Shaping a minibinder against a 4-vinyl reductase 4VR domain

A tryptophan on a loop stands out at this site, next to a largely helical surface rich in aromatic and other nonpolar side chains. The target is a 4-vinyl reductase 4VR domain-containing protein from Cyanophyceae, and the binder is a 77-residue minibinder that meets it with three helices.

Target sequence: MNLNYVLEAWWWPFTAQGWGNWEVDMSEQKNGFMFVNIFDSAVARTLGDVGKPVCHIYAGLLAGFFSNLVKKDLNAIEIQCYAMGETYCKFLIGKKDRIDAATFWLNEGALAKDIEKRLHHEEYLK

Starting binder: PDLKNMTEAERYEYLSDSILEEDYDENVKKYLREKGVSEEEIKEFMEFADKVFKMFIKNREKYLEKERKQEEELKRI

Folding the sequences together gives this model.
């Protein structure tokens, strides 16, 4: 299966329906995690600035997509959201232990930049 | 429905239902055909997408169970 058109086509119906545009960053895959940015999230735009991530449905879709793409049991969470006053939404994808750690840091109030920094500190655990 | 008045579980359930009720297969096949992708490759893609949505549905059930349990816990406090 051709990776280029999989990444181009899979999210396209969601973009066409106005859910938001995605941008995939797999540059850290060998370190055990990946990122997806979503711009113009319909969910976050509808809810407005509520001070916390709200696009949990996109995390569910991304976990399913990347788990099947790389054939691993991956989870995902939103670490940055338009509904927090940011300009776009950012999702972290990785194995459960990486996602559980990031969830703990989010609950402590860590920002996306802090989470990314801490993930690099633990990169040797993939 | 007004998303602002929903709990997290209600939002997730509503939005996931909306996504699953859309005609994703027809839309993505049309897109792939317009790009000149062969019917054989489209079939492979649809098998992949089916696995993705099946996993999404399975994980949705786990998510909703956890959220509803947390809501019940908060009512008891």
């Amino acid at each position: 299966m051709n990776l280029n058109y999989v990444l181009e086509a899979w999210w396209w119906p969601f973009t066409a329906q106005g859910w938001g545009n995605w941008e995939v960053d797999m540059s850290e895959q060998k370190n055990g995690f990946m990122f997806v940015n979503i711009f113009d999230s319909a969910v976050a735009r509808t809810l407005g600035d509520v001070g916390k991530p709200v696009c949990h449905i996109y995390a569910g879709l991304l976990a399913g997509f990347f788990s099947n793409l790389v054939k691993k049991d991956l989870n995902a969470i939103e670490i940055q959201c338009y509904a927090m006053g940011e300009t776009y939404c950012k999702f972290l994808i990785g194995k459960k232990d990486r996602i559980d750690a990031a969830t703990f840091w989010l609950n402590e109030g860590a920002l996306a930049k802090d989470i990314e920094k801490r993930l690099h500190h633990e990169e040797y655990l993939k | 429905p007004d998303l602002k008045n929903m709990t997290e579980a209600e939002r997730y359930e509503y939005l996931s239902d909306s996504i699953l009720e859309e005609d994703y297969d027809e839309n993505v096949k049309k897109y792939l055909r317009e790009k000149g992708v062969s019917e054989e490759e489209i079939k492979e893609f649809m098998e992949f997408a089916d696995k993705v949505f099946k996993m999404f549905i399975k994980n949705r059930e786990k998510y909703l169970e956890k959220e509803r349990k947390q809501e019940e816990e908060l009512k008891r406090i």

All structures and effects on binding here come from computational prediction, and none is measured. Each step makes its substitutions in the running best, initially the starting binder, and is judged against it.

Step 1. Would the Leu32Trp/Val52Tyr variant bind the target more weakly than the running best, or more strongly?

Result: Much more weakly, the prediction says. Binder Leu32, in helix 2, lies against target Ala9, while Val52, in helix 3, nestles among target Trp10, Gly64, Phe65 and Asn68. With both enlarged, no reliable bound arrangement emerges. Crowding is a plausible cause, though either substitution could be responsible.

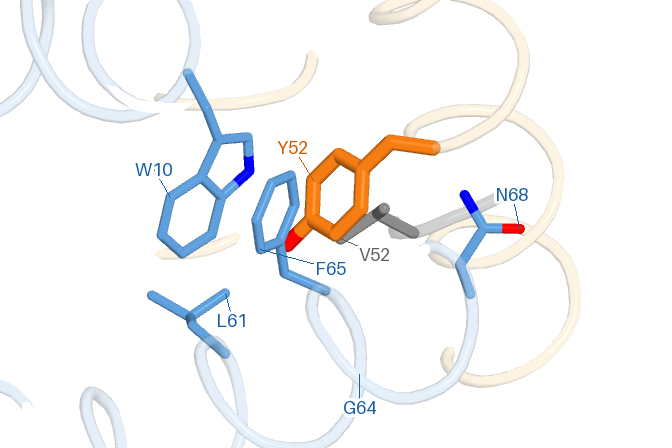
Val52Tyr near target Trp10, Leu61, Gly64, Phe65 and Asn68, with the old side chain gray, the new one orange and target residues blue. Here and below, any dashes link polar atoms that lie close in one sampled model; the text counts only contacts that most of the models share.

Step 2. How does Tyr31Phe affect complex formation?

Result: It is predicted to leave complex formation about the same. In binder helix 2, Tyr31 hydrogen-bonds to target Glu8 and rests on Ala9 and Trp12. Phenylalanine touches all three without that bond, and binder Glu22 also loses its bond to target Trp19. The hydroxyl appears dispensable, but the substitution is not kept.

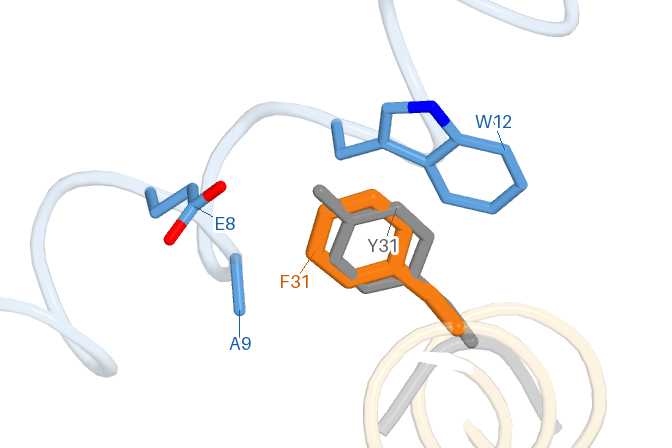
Tyr31Phe with target Glu8, Ala9 and Trp12.

Step 3. Is Leu15Trp affinity-enhancing, affinity-reducing or neutral?

Result: Affinity-enhancing, as modelled. Leu15, in binder helix 1, meets target Trp19, Val43 and Ile57. Tryptophan keeps these partners and reaches target Thr46, which binder Leu3 gives up. The broader ring probably covers this mostly nonpolar patch more fully. This variant becomes the running best.

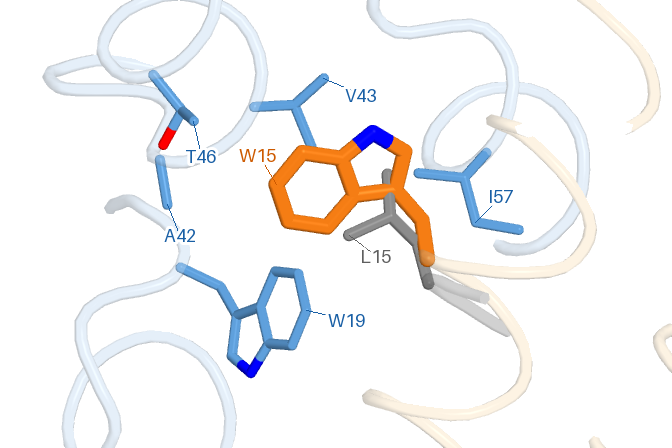
Leu15Trp with target Trp19, Ala42, Val43, Thr46 and Ile57.

Step 4. After Trp15Leu/Tyr63Leu, does the binder hold the target more or less avidly?

Result: Less avidly, by prediction. Binder position 15 hands target Thr46 back to Leu3. In helix 3, Tyr63 only grazes target His56, and leucine there finds no lasting partner. The decline fits a reversal of step 3, although Tyr63Leu may contribute. Trp15 stays.

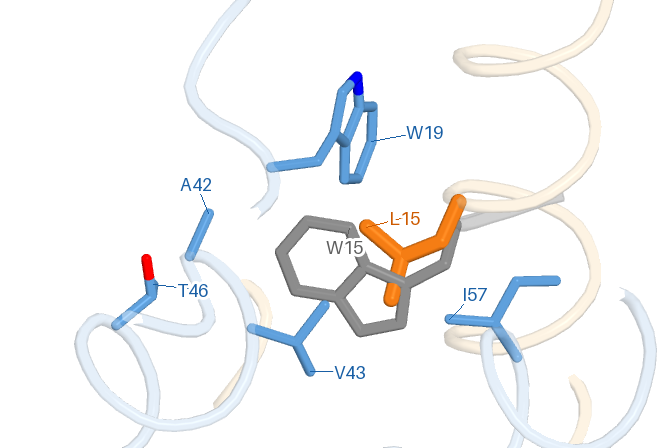
Trp15Leu with target Trp19, Ala42, Val43, Thr46 and Ile57.

Step 5. Should we expect Glu41Thr to leave binding intact, or change it?

Result: Expect it to stay roughly intact. Glu41, in binder helix 3, leans on target Tyr5, and threonine does likewise, suggesting that this contact needs no charge. The running best stands.

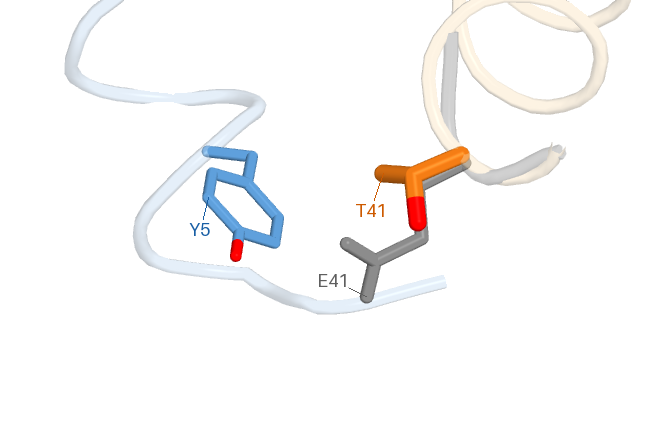
Glu41Thr beside target Tyr5.

Step 6. Would Glu41Asp bind more weakly or more strongly?

Result: Probably neither; predicted binding is roughly equal. Aspartate keeps the charge on a side chain one carbon shorter and still reaches target Tyr5, so exact length seems unimportant too. The binder retains Glu41.

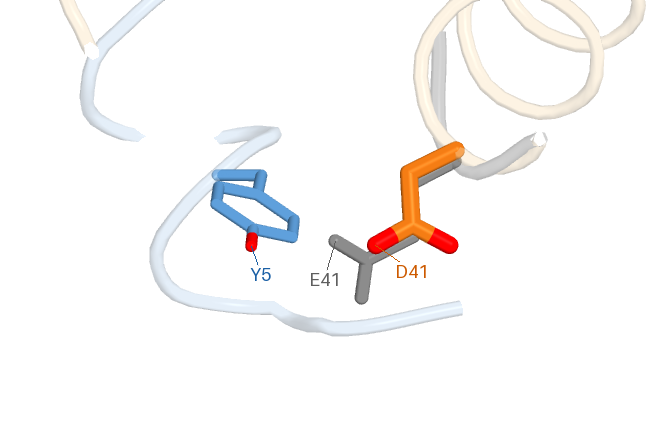
Glu41Asp beside target Tyr5.

Step 7. What does Tyr24Lys/Met55Asn do to complex formation?

Result: Complex formation is predicted to be disfavoured. Tyr24, in binder helix 2, makes two hydrogen bonds to target Trp10, one to its backbone, and lies against Trp10, Pro13 and Phe14. Lysine retains only Pro13 and Phe14. In helix 3, Met55 covers target Gly64 and Ser67, whereas asparagine reaches only Gly64.

Binder Val28 and Tyr31 also leave target Ala9, while binder Glu22 and Asn27 gain contacts with target Trp19 and Trp12, respectively. Losing the hold on Trp10 is a likely cost, but the substitutions are not tested separately. Neither is kept.

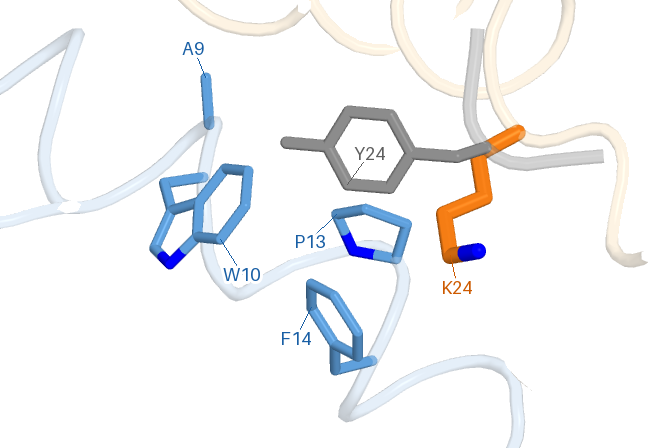
Tyr24Lys with target Ala9, Trp10, Pro13 and Phe14.

Step 8. Does Phe45Arg enhance affinity, reduce it or leave it alone?

Result: It sharply reduces predicted affinity. Phe45, in binder helix 3, sits on target Val6, Ala9 and Trp10. With arginine, no dependable complex is found, presumably because a charged group is costly to bury on this nonpolar patch. Phe45 stays.

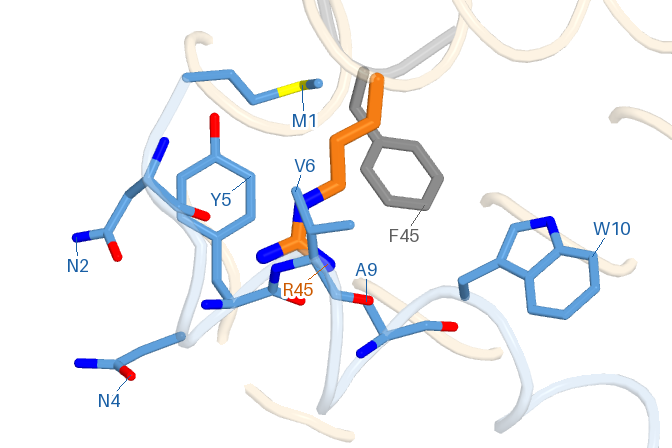
Phe45Arg laid onto the earlier design's pose, with target Met1, Asn2, Asn4, Tyr5, Val6, Ala9 and Trp10.

Step 9. After Glu22Ile, is the target bound more or less avidly?

Result: Less avidly, the model suggests. From the binder loop after helix 1, Glu22 touches target Gln17 and hydrogen-bonds to Trp19. Isoleucine trades both for target Phe14, and binder Leu3 regains target Thr46. A polar side chain seems better suited here, though the bond alone may not explain it, since step 2 loses it without evident cost. Glu22 remains.

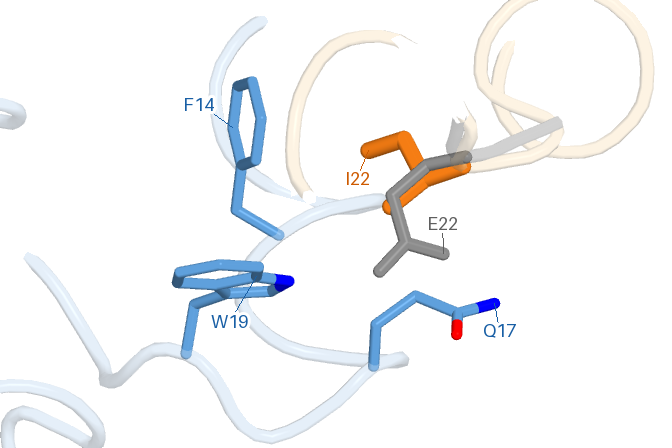
Glu22Ile with target Phe14, Gln17 and Trp19.

Step 10. Should Lys51Leu/Phe56Tyr leave binding intact, or change it?

Result: It is predicted to change it, much for the worse. Both positions lie in binder helix 3. Leucine, like lysine, merely brushes target Asn68, and tyrosine keeps phenylalanine's contacts with target Ile57, Gly60 and Leu61. The contacts do not explain the drop, and the pair is discarded.

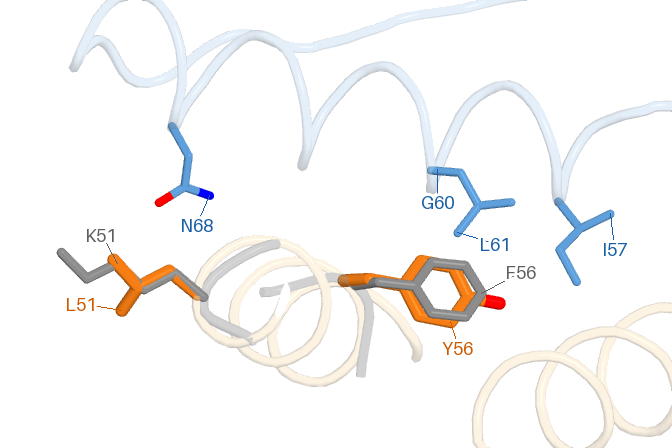
Lys51Leu/Phe56Tyr with target Ile57, Gly60, Leu61 and Asn68.

Step 11. Would Ser18Lys/Phe56Tyr bind more weakly or more strongly?

Result: More strongly, according to the prediction. In binder helix 1, lysine touches target Trp19 as serine does, and its longer chain may cover more of the ring. Binder Tyr56 keeps target Gly60 and Leu61 but leaves Ile57, while binder Phe53 picks up Leu61.

Neither substitution can take sole credit. Still, Tyr56 is evidently acceptable in this setting, which casts suspicion on Lys51Leu, or that particular pairing, in step 10. This variant becomes the running best.

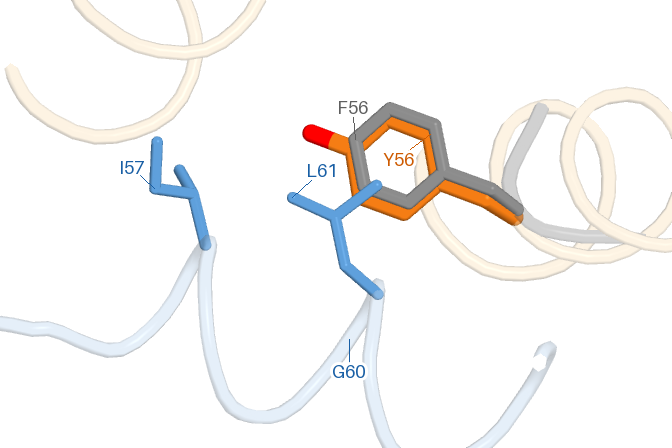
Phe56Tyr with target Ile57, Gly60 and Leu61.

Step 12. What is the effect of Ser16Ala/Val52Ile on complex formation?

Result: Complex formation is predicted to be strongly disfavoured. Binder position 16, in helix 1, skims target Ile57 either way, and Ile52 keeps all four of valine's partners. Binder Ile19 even gains target Leu61, and Tyr56 hydrogen-bonds to the backbone of target Ile57. These contacts leave the decline unexplained. As in step 1, position 52 grows, hinting at limited room, but neither step isolates it. The pair is dropped.

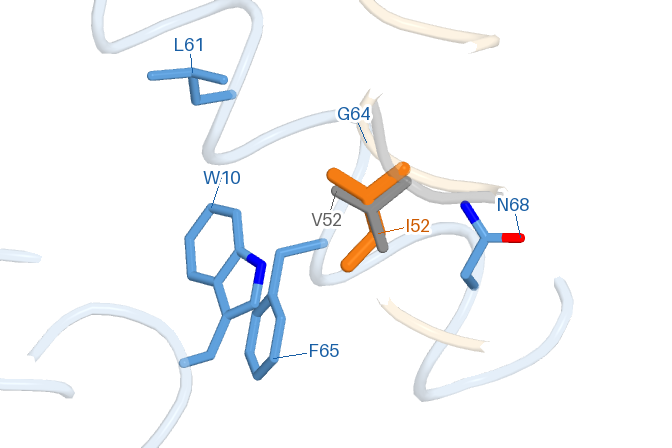
Val52Ile with target Trp10, Leu61, Gly64, Phe65 and Asn68.

Step 13. How would you classify Arg11Glu/Ile19Val: affinity-enhancing, affinity-reducing or neutral?

Result: Affinity-reducing, as computed. Both sit in binder helix 1. Arg11 rests on target Leu47, close to the like-charged Lys52; glutamate removes that pairing but hardly reaches Leu47. Valine keeps isoleucine's partners, target Phe14, Trp19 and Ile57, with one carbon fewer. Binder Leu3 replaces Lys4 on Leu47, and Phe45 gains target Met1. Thinner packing may outweigh any electrostatic relief. Neither substitution is kept.

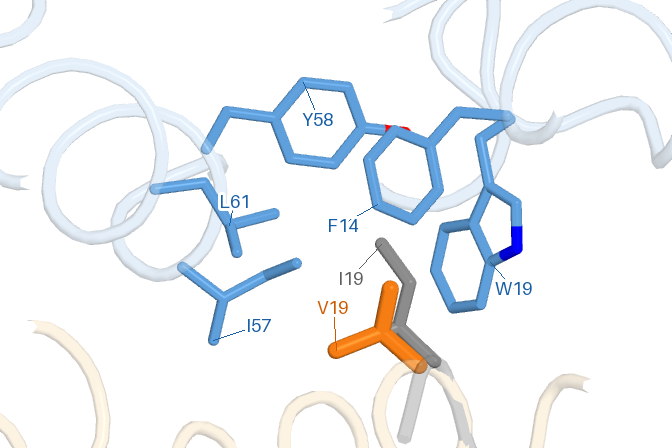
Ile19Val with target Phe14, Trp19, Ile57, Tyr58 and Leu61.

Step 14. After Leu3Ala/Met55Ile, is binding more or less avid?

Result: Far less avid, in the model. On the binder's opening loop, Leu3 grazes target Thr46 and Leu47, while alanine settles on Leu47. Ile55 keeps target Gly64 but swaps Ser67 for Asn68. Binder Phe48 gains a backbone hydrogen bond to Asn68 and Tyr56 regains target Ile57, but Phe53 loses target Leu61. Flexible methionine may fit this helix face better than branched isoleucine, though Leu3Ala could share the blame. The running best stands.

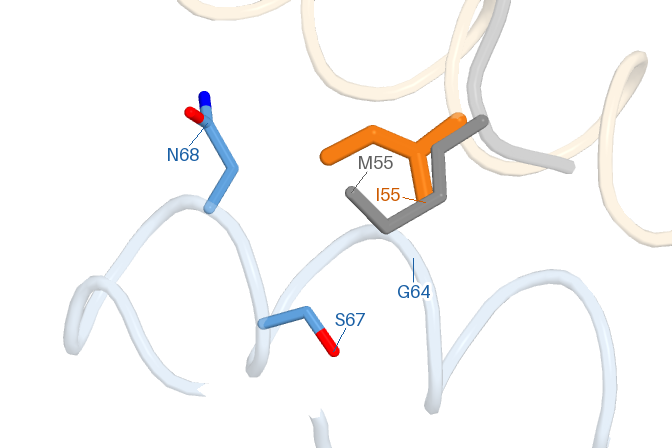
Met55Ile with target Gly64, Ser67 and Asn68.

Step 15. Should we expect Glu41Leu to preserve binding, or alter it?

Result: Expect it to be largely preserved. A backbone hydrogen bond to target Tyr5 replaces the packing there, while binder Val28 and Leu32 lose target Ala9. Position 41 apparently tolerates a nonpolar side chain too, but the substitution is not adopted.

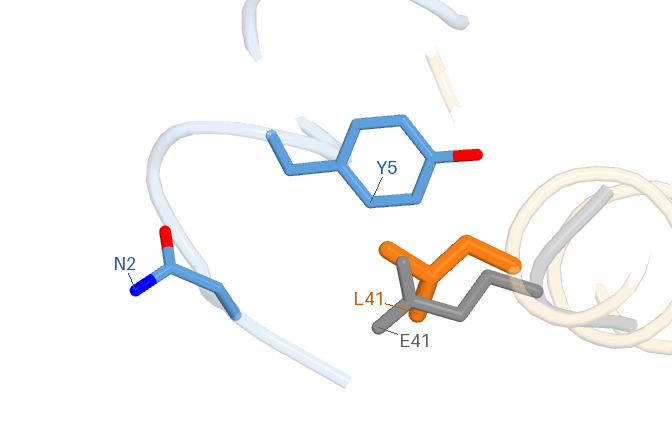
Glu41Leu with target Asn2 and Tyr5.

Step 16. Would Val37Ala bind more weakly or more strongly?

Result: Probably neither; the predictions are about equal. Val37, in the binder loop between helices 2 and 3, touches target Tyr5, and so does alanine. The extra methyl groups seem to add little, and the running best is unchanged.

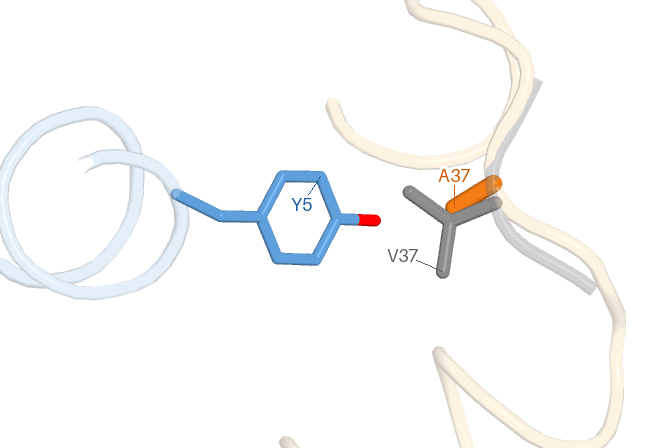
Val37Ala beside target Tyr5.

The overall best is the step 11 design, carrying Leu15Trp/Ser18Lys/Phe56Tyr. It is predicted to bind better than the starting binder, with a confidently modelled interface.

Final binder: PDLKNMTEAERYEYWSDKILEEDYDENVKKYLREKGVSEEEIKEFMEFADKVFKMYIKNREKYLEKERKQEEELKRI

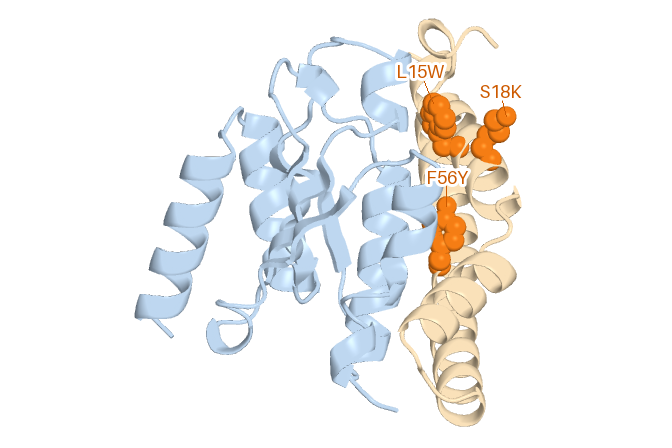
The whole final complex, with the target pale blue, the binder pale orange and side chains that differ from the start as orange spheres.

What does this target want from a binder? The predictions favour tryptophan at binder position 15, across target Trp19, Val43, Thr46 and Ile57; phenylalanine at 45, over target Val6, Ala9 and Trp10; and polar glutamate at 22, beside target Gln17 and Trp19. Binder Lys18 and Tyr56 are favoured as a pair. Evidence from paired substitutions also supports keeping the binder's aromatic, hydrogen-bonding Tyr24, compact Val52, flexible Met55, long Arg11 and nonpolar Ile19. Binder Phe48 and the salt bridges from binder Glu8 to target Lys52 and binder Lys35 to target Glu8 complete much of the modelled interface, but go untested.

Binder positions 37 and 41 look permissive, as does the hydroxyl at 31. The predictions argue against arginine at 45, isoleucine at 22 and, more tentatively, added bulk at 32 or 52 and leucine at 51.